# Nanobody substitutions at an interface with a *Janibacter melonis* protein

The target is the polyketide cyclase / dehydrase and lipid transport protein of *Janibacter melonis*.

Target sequence: MRVGRVDVVDDTFVRGAAEDVRAALDARGLPDPGATGWPRGCGVGEVEDRGPKGVRWVSTGRLVGSMEIWLEPVPGGTLVHHYVRGTGRHPWRSPATLARDHTVGWKRLVHEVKDEIEGRAQSAG

Starting nanobody, numbered sequentially along the chain: DVQLQESGGGLVQAGGSLRLSCAASGSNIRFKSMGWWRQAPGKEREFVARIRSTGIIRLADSVKGRFTISIDSAENTLALQMNRLKPEDTAVYYCFAFSSRTYWGQGTQVTVSS

Folding the sequences together gives this model.
Amino acid sequence: MRVGRVDVVDDTFVRGAAEDVRAALDARGLPDPGATGWPRGCGVGEVEDRGPKGVRWVSTGRLVGSMEIWLEPVPGGTLVHHYVRGTGRHPWRSPATLARDHTVGWKRLVHEVKDEIEGRAQSAG
Amino acid sequence: DVQLQESGGGLVQAGGSLRLSCAASGSNIRFKSMGWWRQAPGKEREFVARIRSTGIIRLADSVKGRFTISIDSAENTLALQMNRLKPEDTAVYYCFAFSSRTYWGQGTQVTVSS
């Protein structure tokens, strides 16, 4: 069992309202187990739903700890903060590999949300 | 070219029931998730319920035990059964569906009177 800390910090600007960003993230299944872009083998424990401010949840399984998406309203849009703070527990993958794979998956997912919302605003304009 | 159309909204007395429907047209897309959000006057939009193609269902805490979400896959139709309605459930209810992007309906008004 390979065990060690996993820490991820990411910030992404989206030109759109926090409630729209939240809805687009939610539509993709977050924080459900196995949602697109998450490493396999992670479960979801307690969920703290903060509405348009975001969501925080306990991760279980191969990554034990907390995950958070915080949606900060800023001039011109929303700053999407993503935090992962926990312990990787994987039979053959290092904590560093788990952190990197999560970061790649998160960046792809949040940019899909960004592209969708910013394209919707252009269409509506 | 997916279009979502909500129906089934209206006025109901507290304690009553309503069934909302959301029909998808313009495509044979199989959605990865479908669900409902609502917005009350003067409030931010809030999550109500979501069902994924895998069968995983999520309900907001405020509606657990009272609302049921389901899909008729043959007609690509989403339903929300709302029981024991409260005045606090008064809102415009929006349907959404996701495949590669999120589609939204125009909303249907639900008003619960005391």
């Amino acid at each position: 069992m390979r065990v060690g800390r996993v820490d991820v910090v990411d910030d992404t600007f989206v030109r759109g309202a926090a409630e729209d960003v939240r809805a687009a993230l939610d539509a993709r299944g977050l924080p459900d187990p196995g949602a697109t872009g998450w490493p396999r083998g992670c479960g979801v424990g307690e969920v703290e739903d903060r509405g348009p401010k975001g969501v925080r949840w306990v991760s279980t399984g191969r990554l034990v700890g907390s995950m958070e998406i915080w949606l900060e309203p800023v001039p011109g849009g929303t700053l999407v903060h993503h935090y992962v703070r926990g312990t990787g527990r994987h039979p053959w993958r290092s904590p560093a590999t788990l952190a990197r794979d999560h970061t790649v998956g998160w960046k792809r997912l949040v940019h899909e949300v960004k592209d969708e919302i910013e394209g919707r605003a252009q269409s509506a304009g | 070219d997916v279009q979502l159309q909500e129906s089934g909204g209206g006025l109901v007395q507290a304690g009553g029931s309503l069934r909302l429907s959301c029909a998808a047209s313009g495509s044979n897309i199989r959605f990865k998730s479908m669900g409902w959000w609502r917005q009350a006057p003067g409030k931010e939009r809030e999550f109500v319920a979501r069902i994924r193609s895998t069968g995983i269902i999520r309900l907001a805490d405020s509606v657990k035990g009272r609302f049921t979400i389901s899909i008729d896959s043959a007609e690509n139709t989403l339903a929300l059964q709302m029981n024991r309605l409260k005045p606090e459930d008064t809102a415009v209810y929006y349907c959404f569906a996701f495949s590669s992007r999120t589609y939204w309906g125009q909303g249907t008004q639900v008003t619960v009177s005391s």

All structures and binding effects described here come from computation rather than measurement.

## Contacts made by CDR3 and CDR2

The mutant p.Thr102Tyr, in the binder's CDR3, comes out far behind the starting design in the prediction. Thr102 rests against target Ala27 and hydrogen-bonds to target Glu116 through both its backbone and its side chain. With tyrosine, the complex cannot be modelled reliably, perhaps because the ring is too large for this site between helical parts of the target. The starting design remains the reference, meaning the best design so far, on which each new mutant is built.

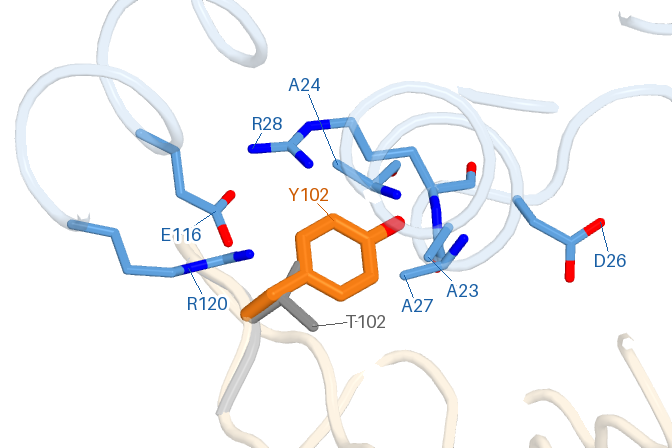
Binder p.Thr102Tyr is overlaid on the earlier pose, with the old side chain in gray, the new one in orange and target residues, including Ala27 and Glu116, in blue. Each close-up shows one of several predicted models, with close polar atoms joined by dashes; a bond that most other predictions lack is treated as absent in the text.

Predicted affinity is lower for p.Arg50Gln, in CDR2. Arg50 hydrogen-bonds to the backbone of target Asp26 and Leu30, lies against Gly29 and forms a salt bridge with Asp32. Glutamine is shorter and uncharged, so it probably cannot serve both the backbone and the carboxylate, although no dependable pose is available to confirm this. Arg50 is retained.

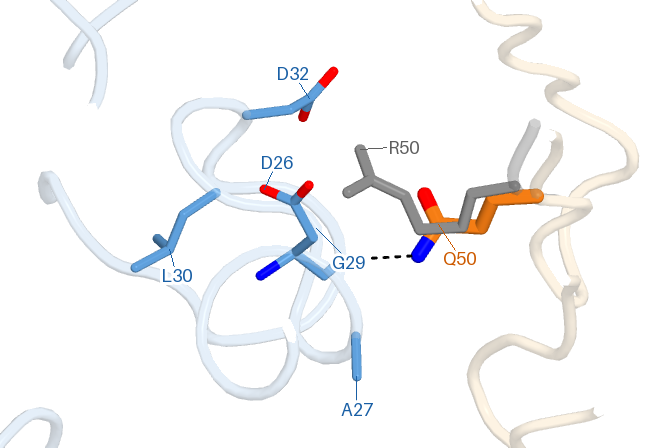
Binder p.Arg50Gln is shown with target Asp26, Gly29, Leu30 and Asp32.

The calculation favors p.Ser53Asp + p.Thr102Leu, which becomes the reference. Position 53, in CDR2, has no persistent target contact with either side chain. Leu102 keeps the backbone hydrogen bond to target Glu116, gives up the side-chain bond, and sits against target Ala23 instead of Ala27. Elsewhere, binder Arg58 gains a salt bridge with target Asp26 while approaching the like charge of target Arg22. Leucine plausibly suits the alanine-rich helix, but neither substitution can be credited alone.

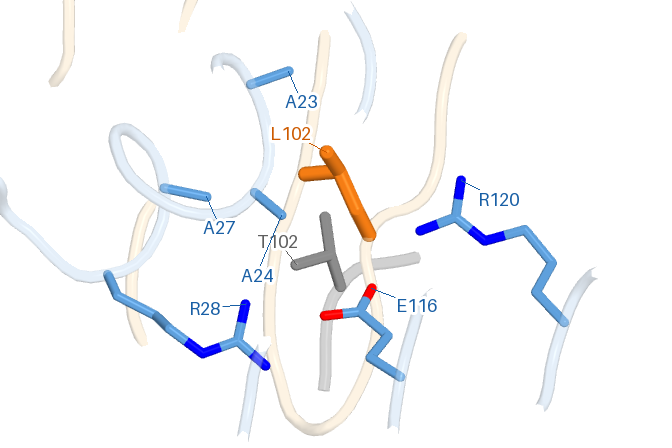
Binder p.Thr102Leu is shown with target Ala23, Ala27 and Glu116.

The mutant p.Arg50Tyr + p.Phe98Tyr + p.Arg101Lys is expected to reduce affinity greatly and is set aside. In the reference, Arg50 forms salt bridges with target Asp26 and Asp32 in addition to its bonds to the target backbone. In CDR3, Phe98 covers target Ala27 and Arg28, and Arg101 leans on target Glu116. The mutant has no reliable pose. Loss of the charge at position 50 is a reasonable suspect, but the other substitutions may contribute.

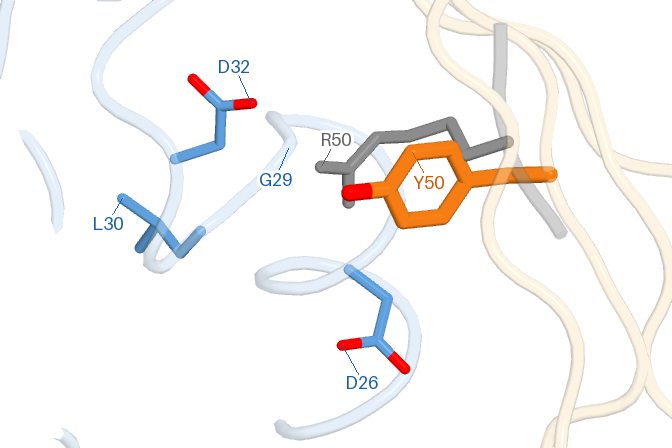
Binder p.Arg50Tyr is shown with target Asp26, Gly29, Leu30 and Asp32.

By the score, p.Phe98Tyr + p.Leu102Thr is inferior, and the reference stands. Tyr98 lies against target Ala27 and Arg28 as phenylalanine does, with no target partner for its hydroxyl. Thr102 moves from target Ala23 to Ala27 and recovers the side-chain hydrogen bond to Glu116, while binder Arg58 loses contact with target Pro31. An unpaired hydroxyl or reduced nonpolar contact may outweigh the recovered bond.

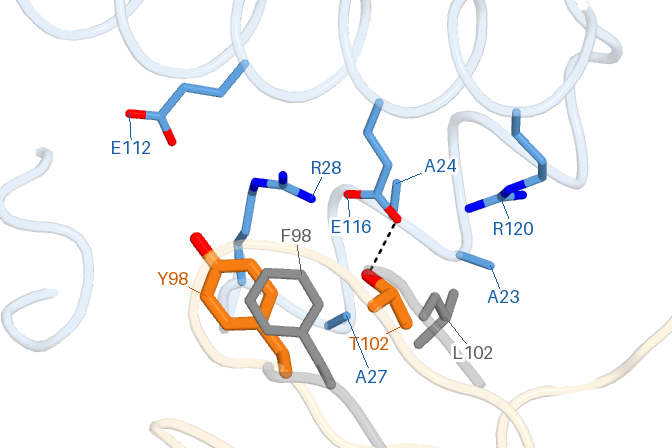
Binder p.Phe98Tyr + p.Leu102Thr is shown with target Ala23, Ala27, Arg28 and Glu116.

The substitution p.Leu102Trp is strongly disfavored by the calculation and is not kept. Leucine fits against target Ala23 with its backbone bonded to target Glu116, whereas the tryptophan mutant cannot be placed with confidence. Together with the tyrosine result, this suggests that position 102 has too little room for a large aromatic side chain.

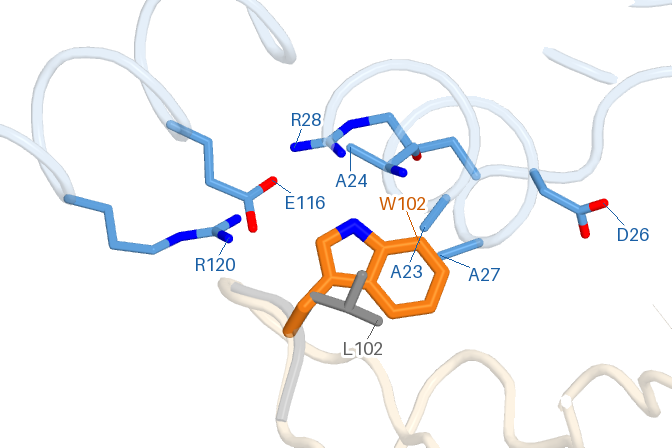
Binder p.Leu102Trp is overlaid on the earlier pose near target Ala23, Ala27 and Glu116.

For p.Arg50Lys + p.Leu102Ile, predicted affinity is much lower, leaving the reference unchanged. No trustworthy pose emerges. Lysine keeps the positive charge but lacks the broad guanidinium group that lets Arg50 engage the target's backbone and aspartates together. Isoleucine branches closer to the main chain than leucine and might fit less well beside target Ala23. Either substitution, or both, could be responsible.

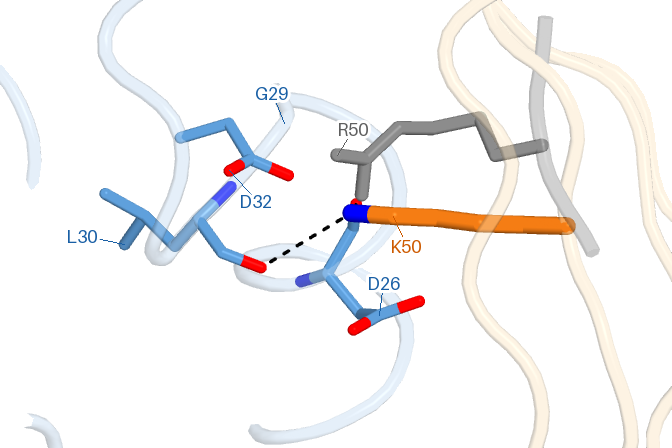
Binder p.Arg50Lys is shown with target Asp26, Gly29, Leu30 and Asp32.

## CDR1, CDR2 and the target loop around Asp32

The mutant p.Met34Arg + p.Arg52Gln comes out ahead in the prediction and is adopted as the reference. Position 34, in CDR1, makes no lasting target contact before or after. In CDR2, Arg52 touches target Gly29 and pairs with Asp32, whereas Gln52 hydrogen-bonds to the backbone of target Ala35. Binder Arg58 now pairs with target Asp32 instead of Asp26 and is no longer close to target Arg22, and binder Leu102 adds contact with target Ala27. Removing Arg52 may ease competition among arginines for Asp32, although an indirect effect of Arg34 cannot be excluded.

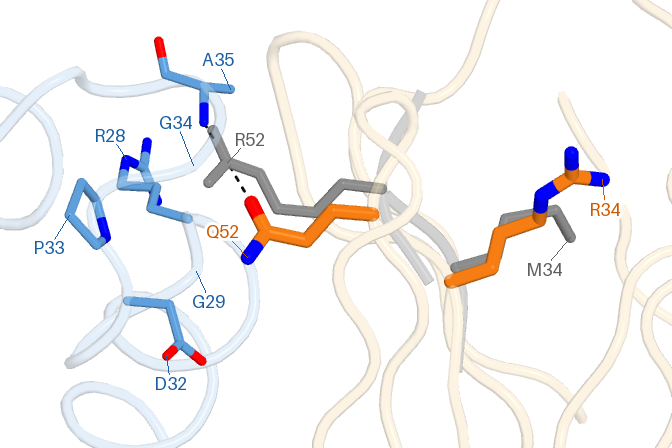
Binder p.Met34Arg + p.Arg52Gln is shown with target Gly29, Asp32 and Ala35.

Also in CDR2, p.Ile56Asn is expected to reduce affinity, so isoleucine stays. Ile56 rests against target Asp32, which asparagine only grazes, and binder Gln52 loses its hydrogen bond to target Ala35. The nonpolar bulk of isoleucine may help seat CDR2 against this loop, even though the residue it touches is charged.

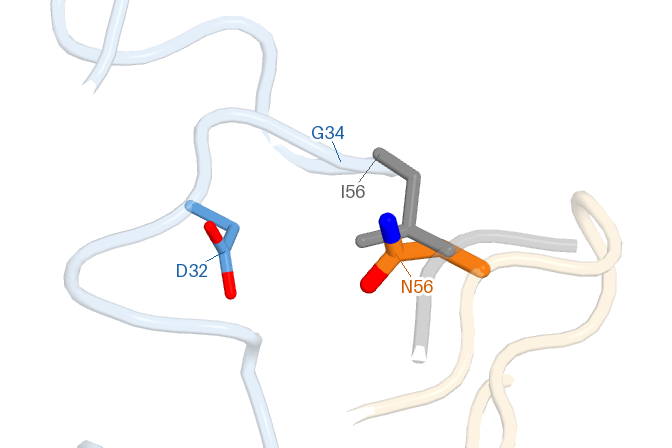
Binder p.Ile56Asn is shown with target Asp32 and Gly34.

The mutant p.Arg58Lys is far inferior by the score and is discarded. Arg58, in CDR2, lies against target Pro31 and forms a salt bridge with Asp32, while the lysine mutant yields no well-defined complex. Positive charge alone appears insufficient here, possibly because the site depends on the reach and flat guanidinium group of arginine.

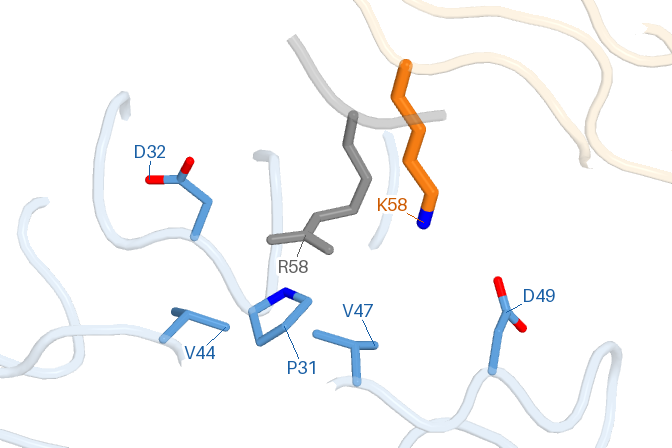
Binder p.Arg58Lys is shown with target Pro31, Asp32 and Asp49.

## CDR3 and the target helices

Predicted affinity is higher for p.Phe96Gly, which is carried forward. Phe96, at the base of CDR3, touches target Ala27, and glycine makes no consistent contact. New interactions appear elsewhere: binder framework residue Trp37 hydrogen-bonds to target Asp26, binder Arg58 settles against target Asp32, and binder Arg101 meets target Glu116. Removing the ring may let the surrounding surface fit more closely, which would make its own contact worth giving up.

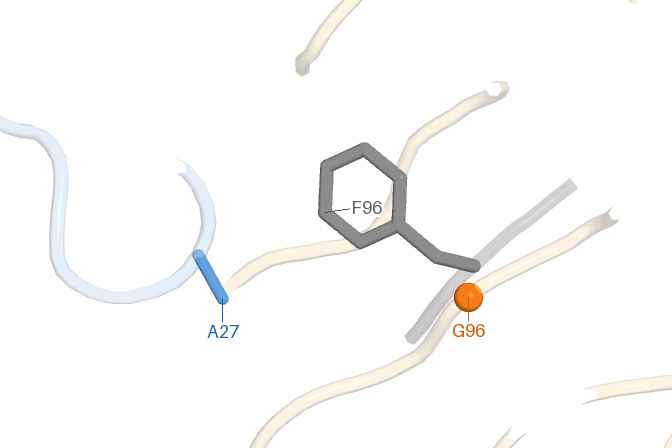
Binder p.Phe96Gly is shown with target Ala27.

The mutant p.Asp53Ser + p.Phe98Tyr + p.Leu102Thr is superior by the score and becomes the reference. Ser53 only brushes target Ala35. Tyr98 keeps the ring contacts with target Ala27 and Arg28 and now also touches and hydrogen-bonds to target Glu112. Thr102 fits against target Ala24, Ala27 and Glu116, bonding to that glutamate through both backbone and side chain. Binder Trp37 and Thr54 gain contacts with target Ala27 and Gly34, respectively.

The same substitutions at 98 and 102 are disfavored in the earlier background, where Tyr98 makes no bond to target Glu112. The intervening changes at binder positions 34, 52 and 96 may allow each hydroxyl to reach a glutamate, but the return to Ser53 could also matter.

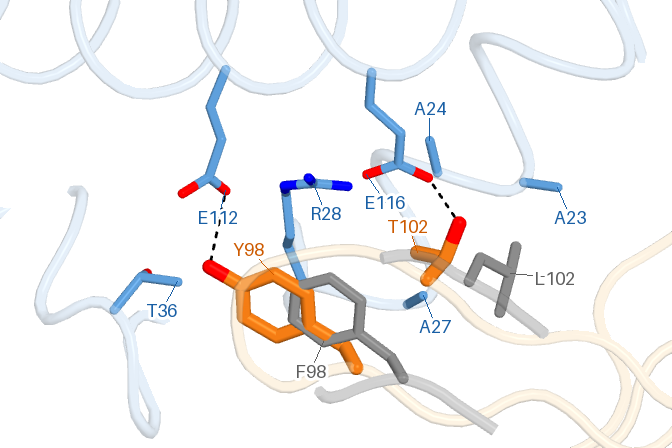
Binder p.Phe98Tyr + p.Leu102Thr is shown with target Ala24, Ala27, Arg28, Glu112 and Glu116.

With p.Tyr98Asp, the design falls far behind in the prediction, and Tyr98 is retained. The mutant's placement on the target is uncertain. Aspartate removes the ring that covers target Ala27 and Arg28 and would bring a negative charge near target Glu112, so both lost packing and repulsion are plausible causes.

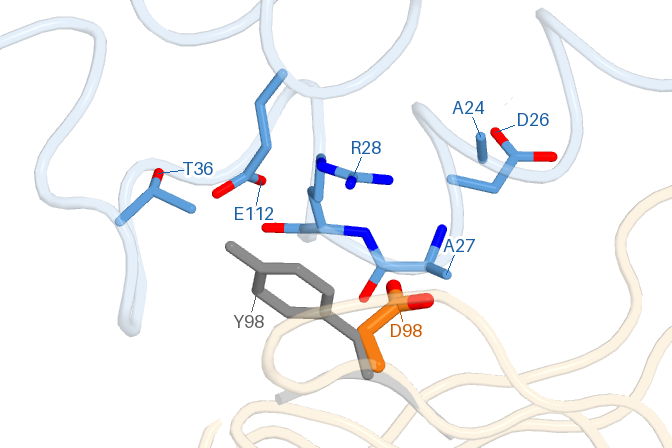
Binder p.Tyr98Asp is overlaid on the earlier pose near target Ala27, Arg28 and Glu112.

## Binder position 52 and the target loop

The calculation strongly disfavors p.Arg34Met + p.Gln52Arg + p.Ser100Thr, and the reference is kept. Position 34 still has no stable target contact, and position 100, in CDR3, only skims target Arg28 and Glu112 with either side chain. Arg52 trades the bond to target Ala35 for a salt bridge with Asp32, and it touches target Gly29 and hydrogen-bonds to its backbone. Binder Arg58 gains a salt bridge with target Asp49, and binder Thr102 a hydrogen bond to target Arg28. However, binder framework residue Arg45 loses its packing and salt bridge with target Glu19, and binder Thr54 leaves target Gly34. These mixed changes do not readily explain so large a decline.

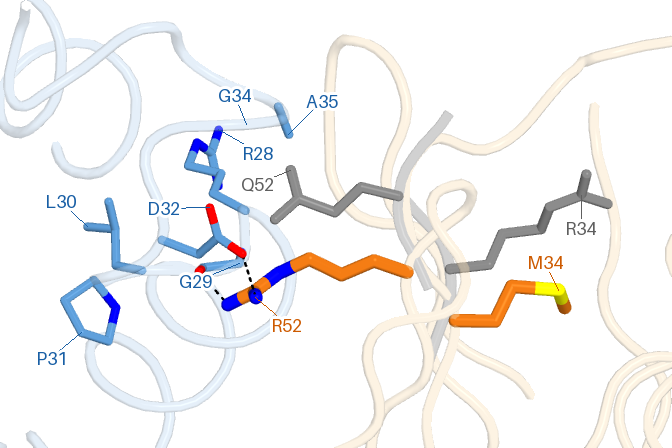
Binder p.Arg34Met + p.Gln52Arg is shown with target Gly29, Asp32, Gly34 and Ala35.

On its own, p.Gln52Arg is expected to reduce affinity sharply and is not adopted. It removes the glutamine that bonds to the backbone of target Ala35, and no reliable pose results. Another arginine may crowd binder Arg50 and Arg58 around target Asp32. Earlier references do accommodate Arg52, so the size of the penalty may depend on the surrounding sequence.

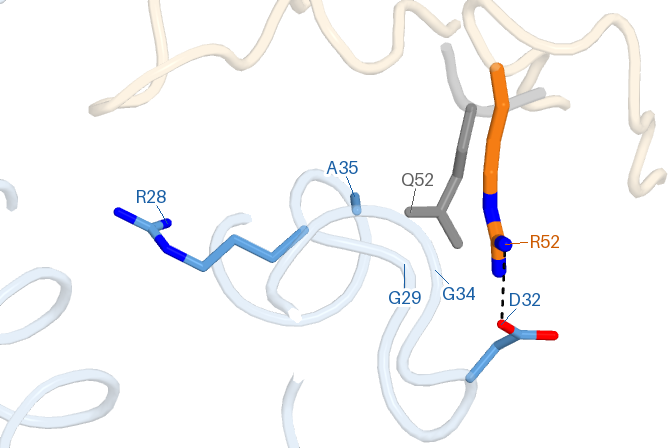
Binder p.Gln52Arg is shown with target Gly29, Asp32 and Ala35.

The mutant p.Gln52Arg + p.Tyr98Phe is far inferior by the score, leaving the reference in place. Its binding mode is unresolved. Phenylalanine lacks the hydroxyl that bonds to target Glu112, but Arg52 alone already carries a large predicted penalty, so the value of that hydroxyl cannot be read from this result.

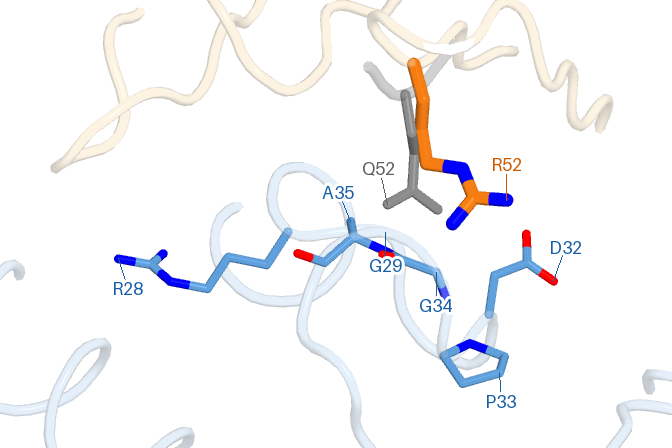
Binder p.Gln52Arg is shown with target Gly29, Asp32, Pro33 and Ala35.

## The interface as a whole

The best design overall is p.Met34Arg + p.Arg52Gln + p.Phe96Gly + p.Phe98Tyr relative to the start, with positions 53 and 102 back at their original residues. Its predicted affinity is much higher than that of the starting nanobody, and its interface is modelled with confidence.

Final sequence: DVQLQESGGGLVQAGGSLRLSCAASGSNIRFKSRGWWRQAPGKEREFVARIQSTGIIRLADSVKGRFTISIDSAENTLALQMNRLKPEDTAVYYCGAYSSRTYWGQGTQVTVSS

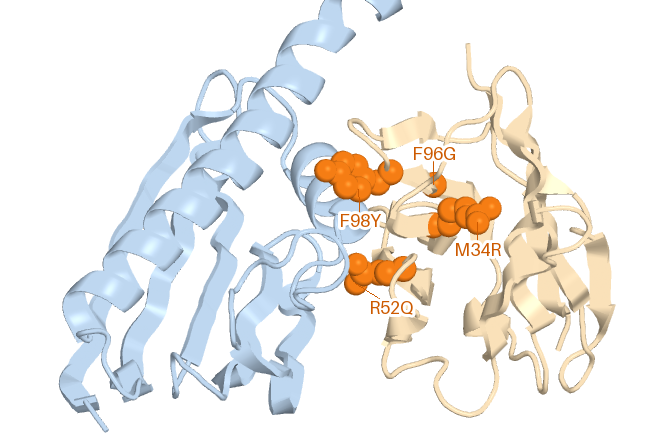
The whole final complex is shown with the target in pale blue, the binder in pale orange and the side chains that differ from the start as orange spheres.

Along the target loop from Gly29 to Ala35, the predictions favor arginines at binder positions 50 and 58 to pair with Asp32, a neutral glutamine at 52 to bond to the backbone, and nonpolar isoleucine at 56. Against the target helices, they favor an aromatic ring at binder position 98, a compact side chain at 102 and glycine over phenylalanine at 96. In the final background, Tyr98 and Thr102 both cover target Ala27 while bonding to target Glu112 and Glu116, respectively. Binder framework residues Trp37, Arg45 and Trp104 also contact the helical surface, although no mutant tests them.

The predictions argue against large aromatics at binder position 102, aspartate at 98, asparagine at 56 and a return to arginine at 52. They also disfavor glutamine in place of Arg50, and even the conservative exchange of Arg58 for lysine.